# Fitting a minibinder to an EthD domain

Let's begin with a histidine. It sits on a helix of our target, an EthD domain-containing protein, and a loop and two helices of our 67-residue minibinder all meet around it.

Here is the target: MSEACIKLSFFFNKLPDVSYEHFYKHYGHVHADLTVGTKAFGQFNIQRYTQHHATPEMREKLRSIGMSVLDWDACSTLWVKSWEDAERFFGSPEYSKLADDCKHFMDTSNGIPCMAG

And here is the starting binder: QEFEAETDVEESPETAALRRELRKIFAKAKEGEGLTEEEALAEGKRLAKENGLPYEYYYYYYRYFFN

Backbone model:
Amino acid sequence: MSEACIKLSFFFNKLPDVSYEHFYKHYGHVHADLTVGTKAFGQFNIQRYTQHHATPEMREKLRSIGMSVLDWDACSTLWVKSWEDAERFFGSPEYSKLADDCKHFMDTSNGIPCMAG
Amino acid sequence: QEFEAETDVEESPETAALRRELRKIFAKAKEGEGLTEEEALAEGKRLAKENGLPYEYYYYYYRYFFN
Repeated sequence: MSEACIKLSFFFNKLPDVSYEHFYKHYGHVHADLTVGTKAFGQFNIQRYTQHHATPEMREKLRSIGMSVLDWDACSTLWVKSWEDAERFFGSPEYSKLADDCKHFMDTSNGIPCMAG
Repeated sequence: QEFEAETDVEESPETAALRRELRKIFAKAKEGEGLTEEEALAEGKRLAKENGLPYEYYYYYYRYFFN
């Protein structure tokens, strides 16, 4: 059983001119590896990172059975041990560099909705 | 310590290992160890070609470390 953590989830769409094939290769393989494979996780005590790829096909399947569907392409979730750890990470050069990588696939034109718990 | 992301994408263990090796090549080059920037990019292209890996597997790692 994991120690208690704060979960931070971020919702976004792929850039309009980026295919889902490119999105998978970049976001799902390369960006994911950059996120967990650099010093950031140990330095900021981040415990876990997941990606939920909410494909248009799966969203349509949910609509076909009457569900109200979030219209986002992806949800990234981080687990941190404290709010201070989150503040240090999001204010860090390491986060900034990861955010720069996101510009190649992530549409931020309407912001990036998030929730925390 | 190394961490692994939990994603919905499927990738063979062999392909994942090659991709992570590419990251390490660029990371070492950025720290001034191993290959130069130019040599690392050439090596990334060569490994991708030899192993049928998509260009994203070297290009965006290269951009991350050197751009």

Every structure and binding outcome we discuss is predicted, not measured.

That histidine is the target's H29, with D33 a turn away. The binder's N-terminal loop follows a target strand from R48 to H53, its first helix offers arginines to D33, and its third helix lays aromatic rings along H26, V30 and L34. Each mutant is built on the best design so far, which we'll call the template.

## R20H and F65D

The R20H/F65D mutant is predicted to bind far less avidly than the template. The binder's R20 forms a salt bridge with target D33, while F65 rests on target L34. We give up a positive charge and put a carboxylate beside a leucine, and no reliable complex emerges. Either mutation could be responsible.

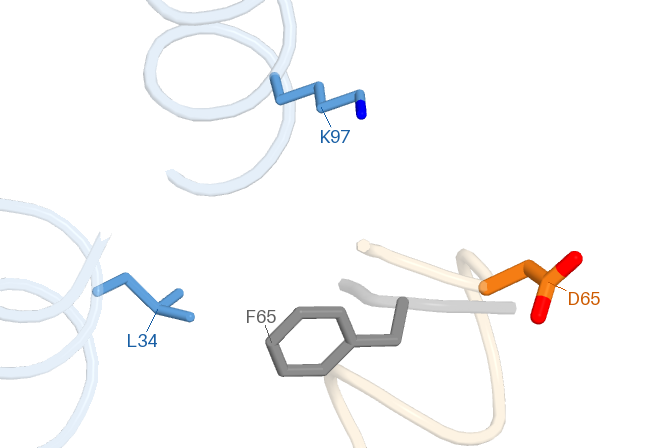
F65D near target L34 and K97, with the old side chain gray, the new one orange and target residues blue. The close-ups each come from a single predicted structure, whose polar contacts are dashed; the text counts only contacts that most of the models share.

## R23G and Y64R

With R23G and Y64R in place, the binder is expected to hold much more loosely. Glycine cannot reproduce R23's salt bridge to target D33, and it tends to weaken helices. Arginine replaces a ring that lies against target L34, K97 and L98. The mutant's placement is uncertain, and we cannot divide the blame.

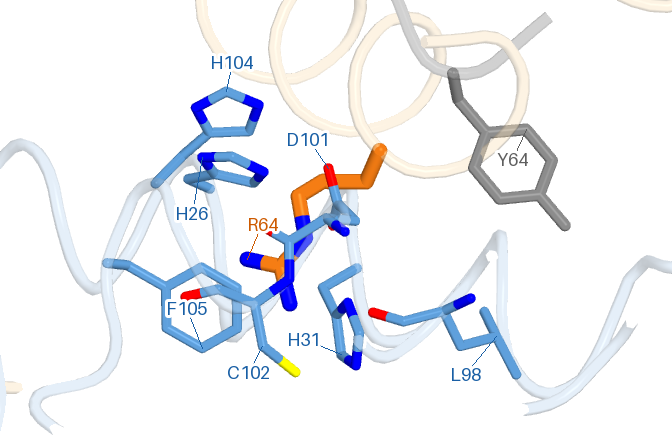
Y64R overlaid on the earlier pose, near target L98, D101 and H104.

## F65E

Under F65E, the modelled interface becomes far weaker. This mutation alone leaves the binder without a convincing docking position. We can infer that target L34 prefers the phenylalanine's hydrophobic surface to a charge, which also fits the earlier aspartate.

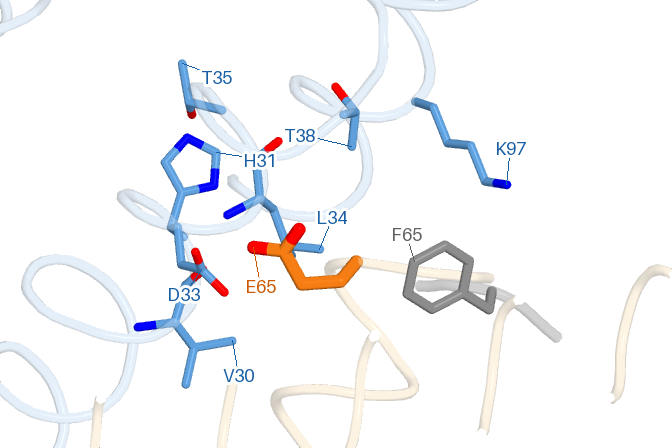
F65E overlaid on the earlier pose, near target D33, L34 and K97.

## Y60F and Y64R

The Y60F/Y64R mutant, modelled with the target, seems a much weaker binder, with no dependable pose. The binder's Y60 sits against target H26 and H104, and phenylalanine removes only its hydroxyl. Y64R is more drastic and appears in a second large loss, so we may suspect it, though it is not isolated.

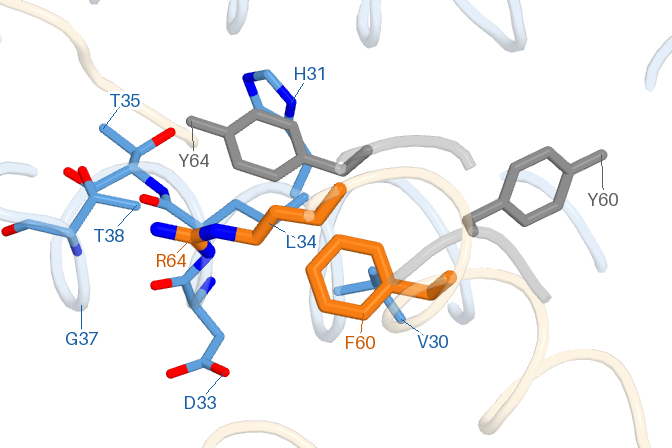
Y64R and Y60F overlaid on the earlier pose, near target V30, D33 and L34.

## E56D and Y57E

What E56D and Y57E do to predicted binding is weaken it greatly. In the template's third helix, E56 hydrogen-bonds to target H22, and Y57 to target H29. Aspartate may fall short, and glutamate lacks the ring that covers H29, but the new complex is too uncertain to tell us.

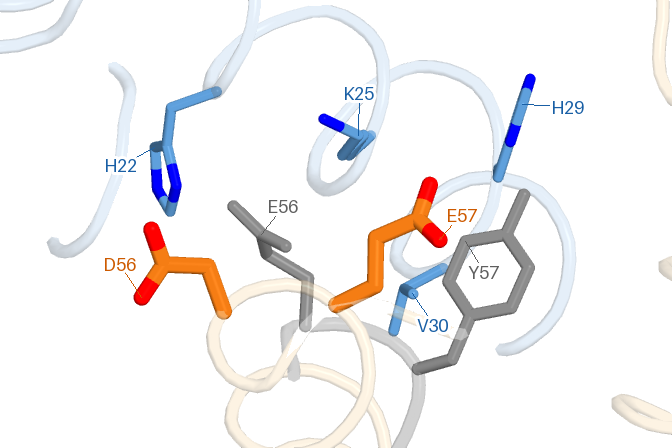
Y57E and E56D overlaid on the earlier pose, near target H22, K25 and H29.

## E11Q and R23I

E11Q and R23I leave us with a weaker predicted binder, whose position is unresolved. The template's E11 leans on target H29 from the loop. Isoleucine at 23, like glycine before it, cannot pair with target D33. That suggests the arginine matters, although both replacements come with another mutation.

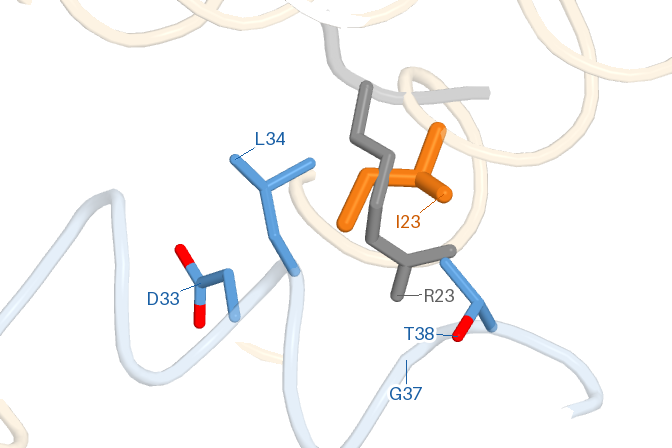
R23I beside target D33, L34, G37 and T38.

## F3R and V9A

The F3R/V9A mutant should, by prediction, bind more avidly than the template. In the loop, R3 keeps phenylalanine's contacts with target V36 and F41, plausibly through its long hydrocarbon stem. A9 stays on target H29 but lets go of G28 and H53, and the binder's E6 loses a backbone hydrogen bond to target Y49. These contacts don't explain the gain. We carry both mutations forward.

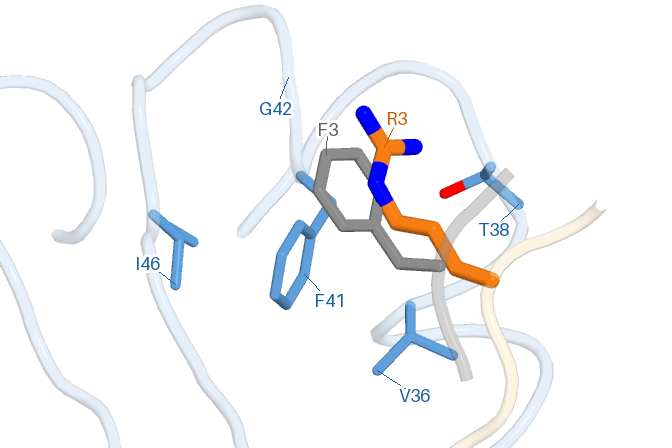
F3R beside target V36, T38 and F41.

## E10P and Y60L

Once E10P and Y60L are introduced, the binder is expected to hold far more loosely. Its E10 only grazes target H29, but proline restricts the loop's backbone. Leucine removes the ring next to target H26 and H104. No trustworthy pose remains to separate these effects.

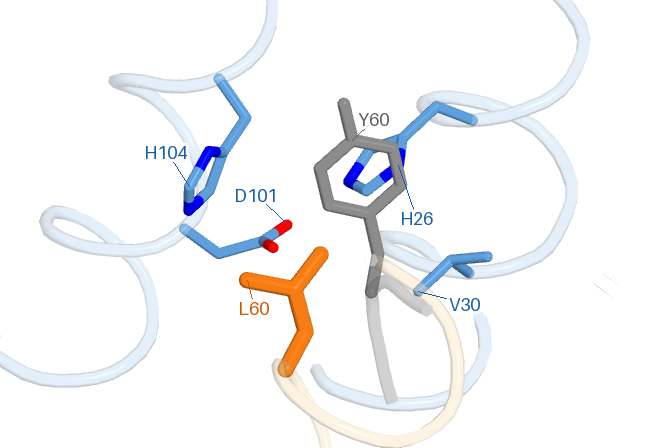
Y60L beside target H26, V30, D101 and H104.

## A5V and Y64L

Under A5V and Y64L, the computed interface becomes much weaker and loses its defined arrangement. The binder's small A5 nestles against target A32 and V36, where valine may crowd it. Leucine keeps position 64 hydrophobic, but may not span target L34, K97 and L98 as tyrosine does.

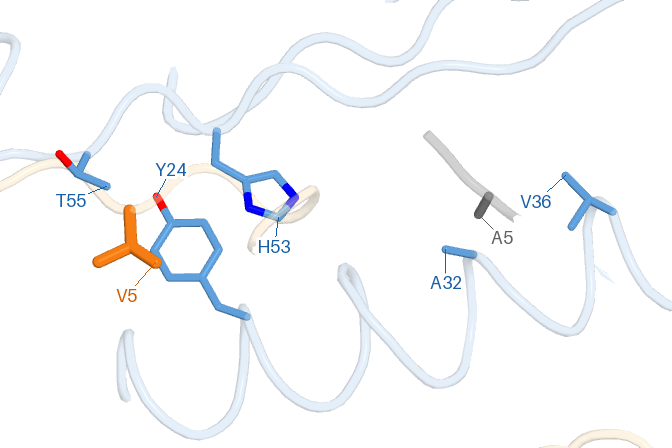
A5V overlaid on the earlier pose, near target Y24, A32 and V36.

## Y60L

The Y60L mutant, modelled in complex, appears to be a far weaker binder, with no settled placement. So on this template, leucine does harm without E10P. The tyrosine's contacts with target H26 and H104 presumably help anchor this particular sequence.

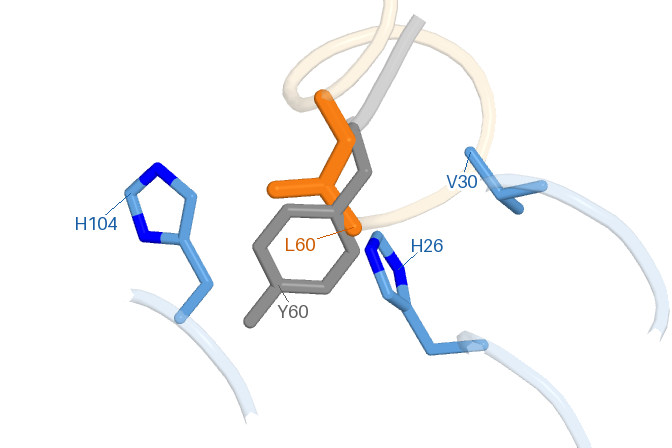
Y60L beside target H26, V30 and H104.

## E6Y

What E6Y does to binding, in the model, is weaken it. The binder's E6 makes a salt bridge with target R48, touches T50 and pairs its backbone with Q51. Tyrosine instead lies against target H53, while the binder's R3 leaves target V36 and its A5 leaves target A32. The charge pair probably helps align the loop along the strand.

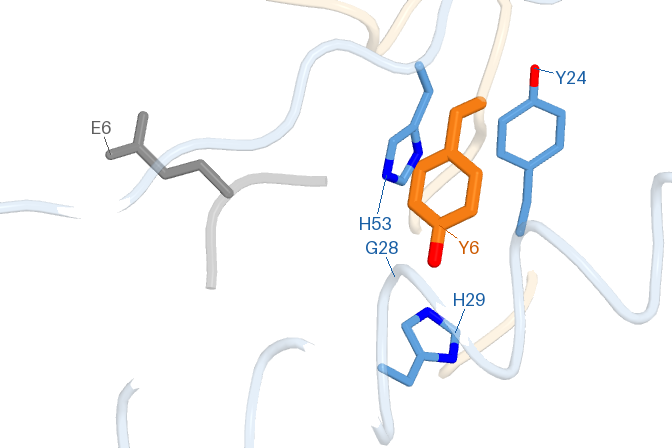
E6Y near target Y24, H29 and H53, with the old binder overlaid on the new pose.

## K30A and Y60L

K30A and Y60L leave us with a stronger predicted binder. Its L60 keeps target H26, gives up H104 and picks up H22 and V30, the latter a natural partner for leucine. Remember that Y60L alone fares very badly on the same template, so K30A makes the difference here. Yet binder position 30, in the first helix, has no lasting target contact before or after. The contacts don't explain this rescue, and we haven't seen K30A alone. Both mutations enter the template.

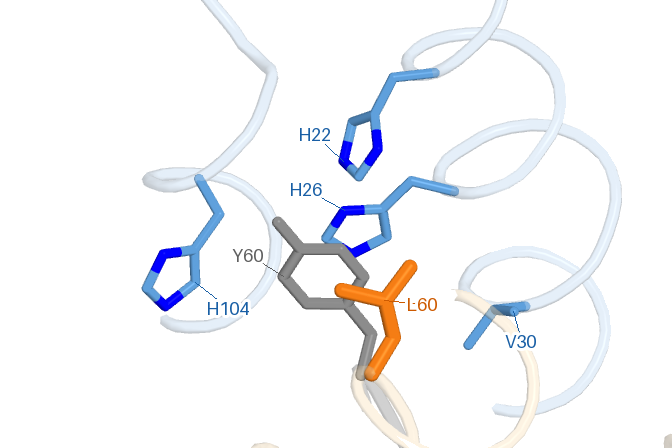
Y60L beside target H22, H26, V30 and H104.

## E6H and R19M

The E6H/R19M mutant is expected to bind far less avidly than the template, and it cannot be placed reliably. Histidine removes the acid that pairs with target R48. Methionine removes an arginine that both bridges to target D33 and hydrogen-bonds to the backbone of H29. Either loss could matter.

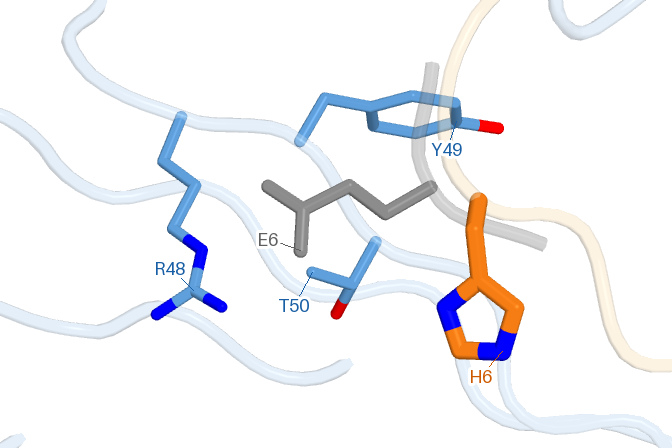
E6H overlaid on the earlier pose, near target R48, Y49 and T50.

## A5V and R63Q

With A5V and R63Q in place, the binder is predicted to hold more loosely. Its Q63 preserves arginine's hydrogen bond to target H104, while V5 keeps target V36 and Y49 but trades A32 for Q51. Elsewhere, the binder's E4 gains a salt bridge to target R48, its E6 no longer rests against that arginine, and its E56 loses a salt bridge to target K25. Valine may nudge the loop, but we cannot single it out.

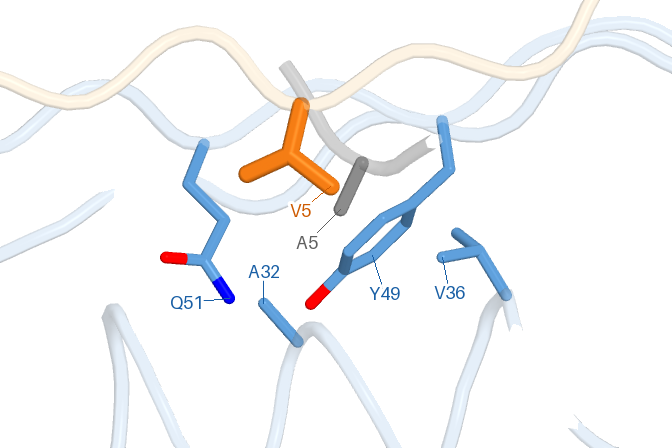
A5V beside target A32, V36, Y49 and Q51.

## A27E

Under A27E, the modelled interface becomes stronger. The alanine, in the binder's first helix, has no consistent target contact, and glutamate only brushes target T38. A polar side chain is reasonable at this rim, but so faint a contact hardly explains the improvement. A27E joins the template.

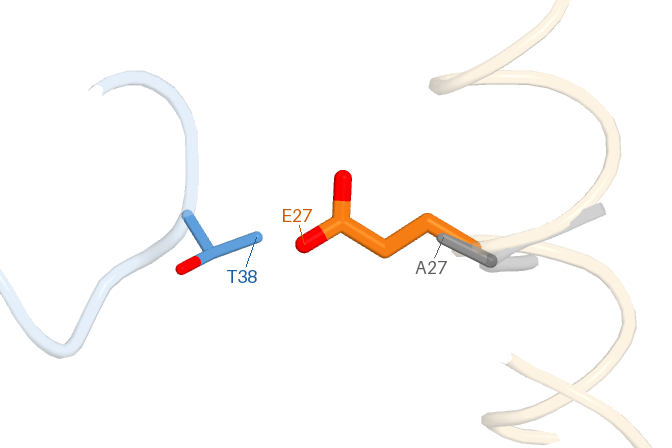
A27E beside target T38.

## Y58V

The Y58V mutant, modelled with the target, seems about the same as a binder. Neither side chain steadily engages the target, which may be why this third-helix ring is dispensable. The binder's P54 loses touch with target K25 at no evident cost. We keep Y58.

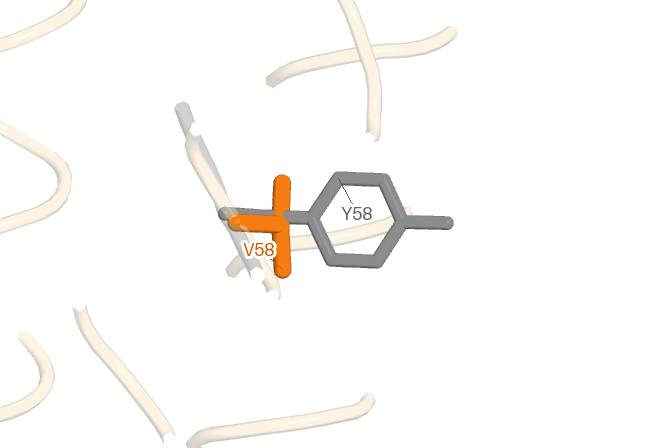
Y58V, with no target residue close enough to draw.

## Q1E

What Q1E does to predicted binding is leave it essentially as is. Neither residue at the binder's N-terminal tip finds a regular partner on the target, so the added charge probably has little to act on. We keep Q1.

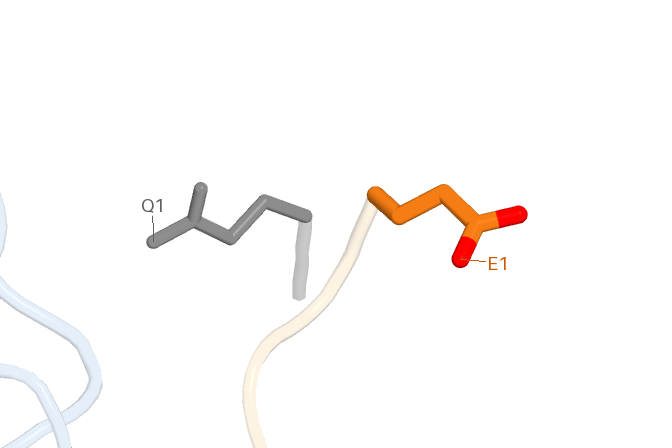
Q1E, with the old binder overlaid on the new pose and no target residue close enough to draw.

## E31R

E31R leaves us with about as good a binder, by computation. The first helix's E31 just skims target K39, and arginine makes no persistent contact. Since reversing the charge changes so little, that encounter probably contributes little. The template stays.

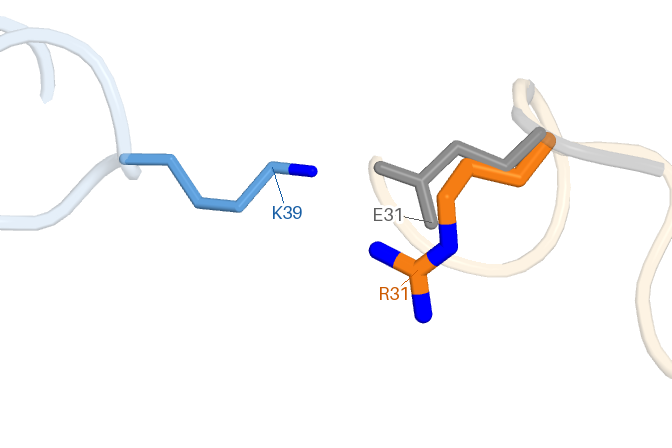
E31R beside target K39.

## F3R, V9A, A27E, K30A and Y60L together

Our best design carries these five mutations. It is predicted to bind far better than the starting design, and its interface is modelled with confidence.

Here is its sequence: QEREAETDAEESPETAALRRELRKIFEKAAEGEGLTEEEALAEGKRLAKENGLPYEYYYLYYRYFFN

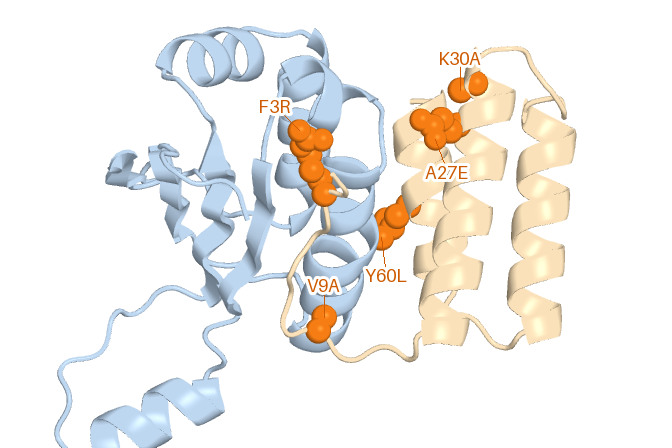
The whole final complex, with the target pale blue, the binder pale orange and side chains that differ from the start as orange spheres.

So what does this target want? Along its strand, the predictions favor a binder loop whose backbone pairs with target Y49 and Q51, with glutamate at 6 facing target R48. They also favor small alanines at 5 and 9 and a long side chain at 3 against target F41, though that evidence comes from paired mutations.

Around target H29 and D33, the favored designs keep the binder's arginines at 19 and 23 and tyrosines at 57 and 61. The binder's E56 and R63 hydrogen-bond to target H22 and H104 respectively, while its aromatic Y64 and F65 cover target L34. Glutamate is preferred to alanine at binder position 27, and leucine at 60 is favored only alongside K30A. Binder positions 1, 31 and 58 tolerate the changes tried.

What the predictions disfavor is an acid at binder position 65, tyrosine at 6 and Y60L on its own. With less certainty about the individual mutations, they also argue against giving up the arginines at 19 and 23 or the rings at 57 and 64.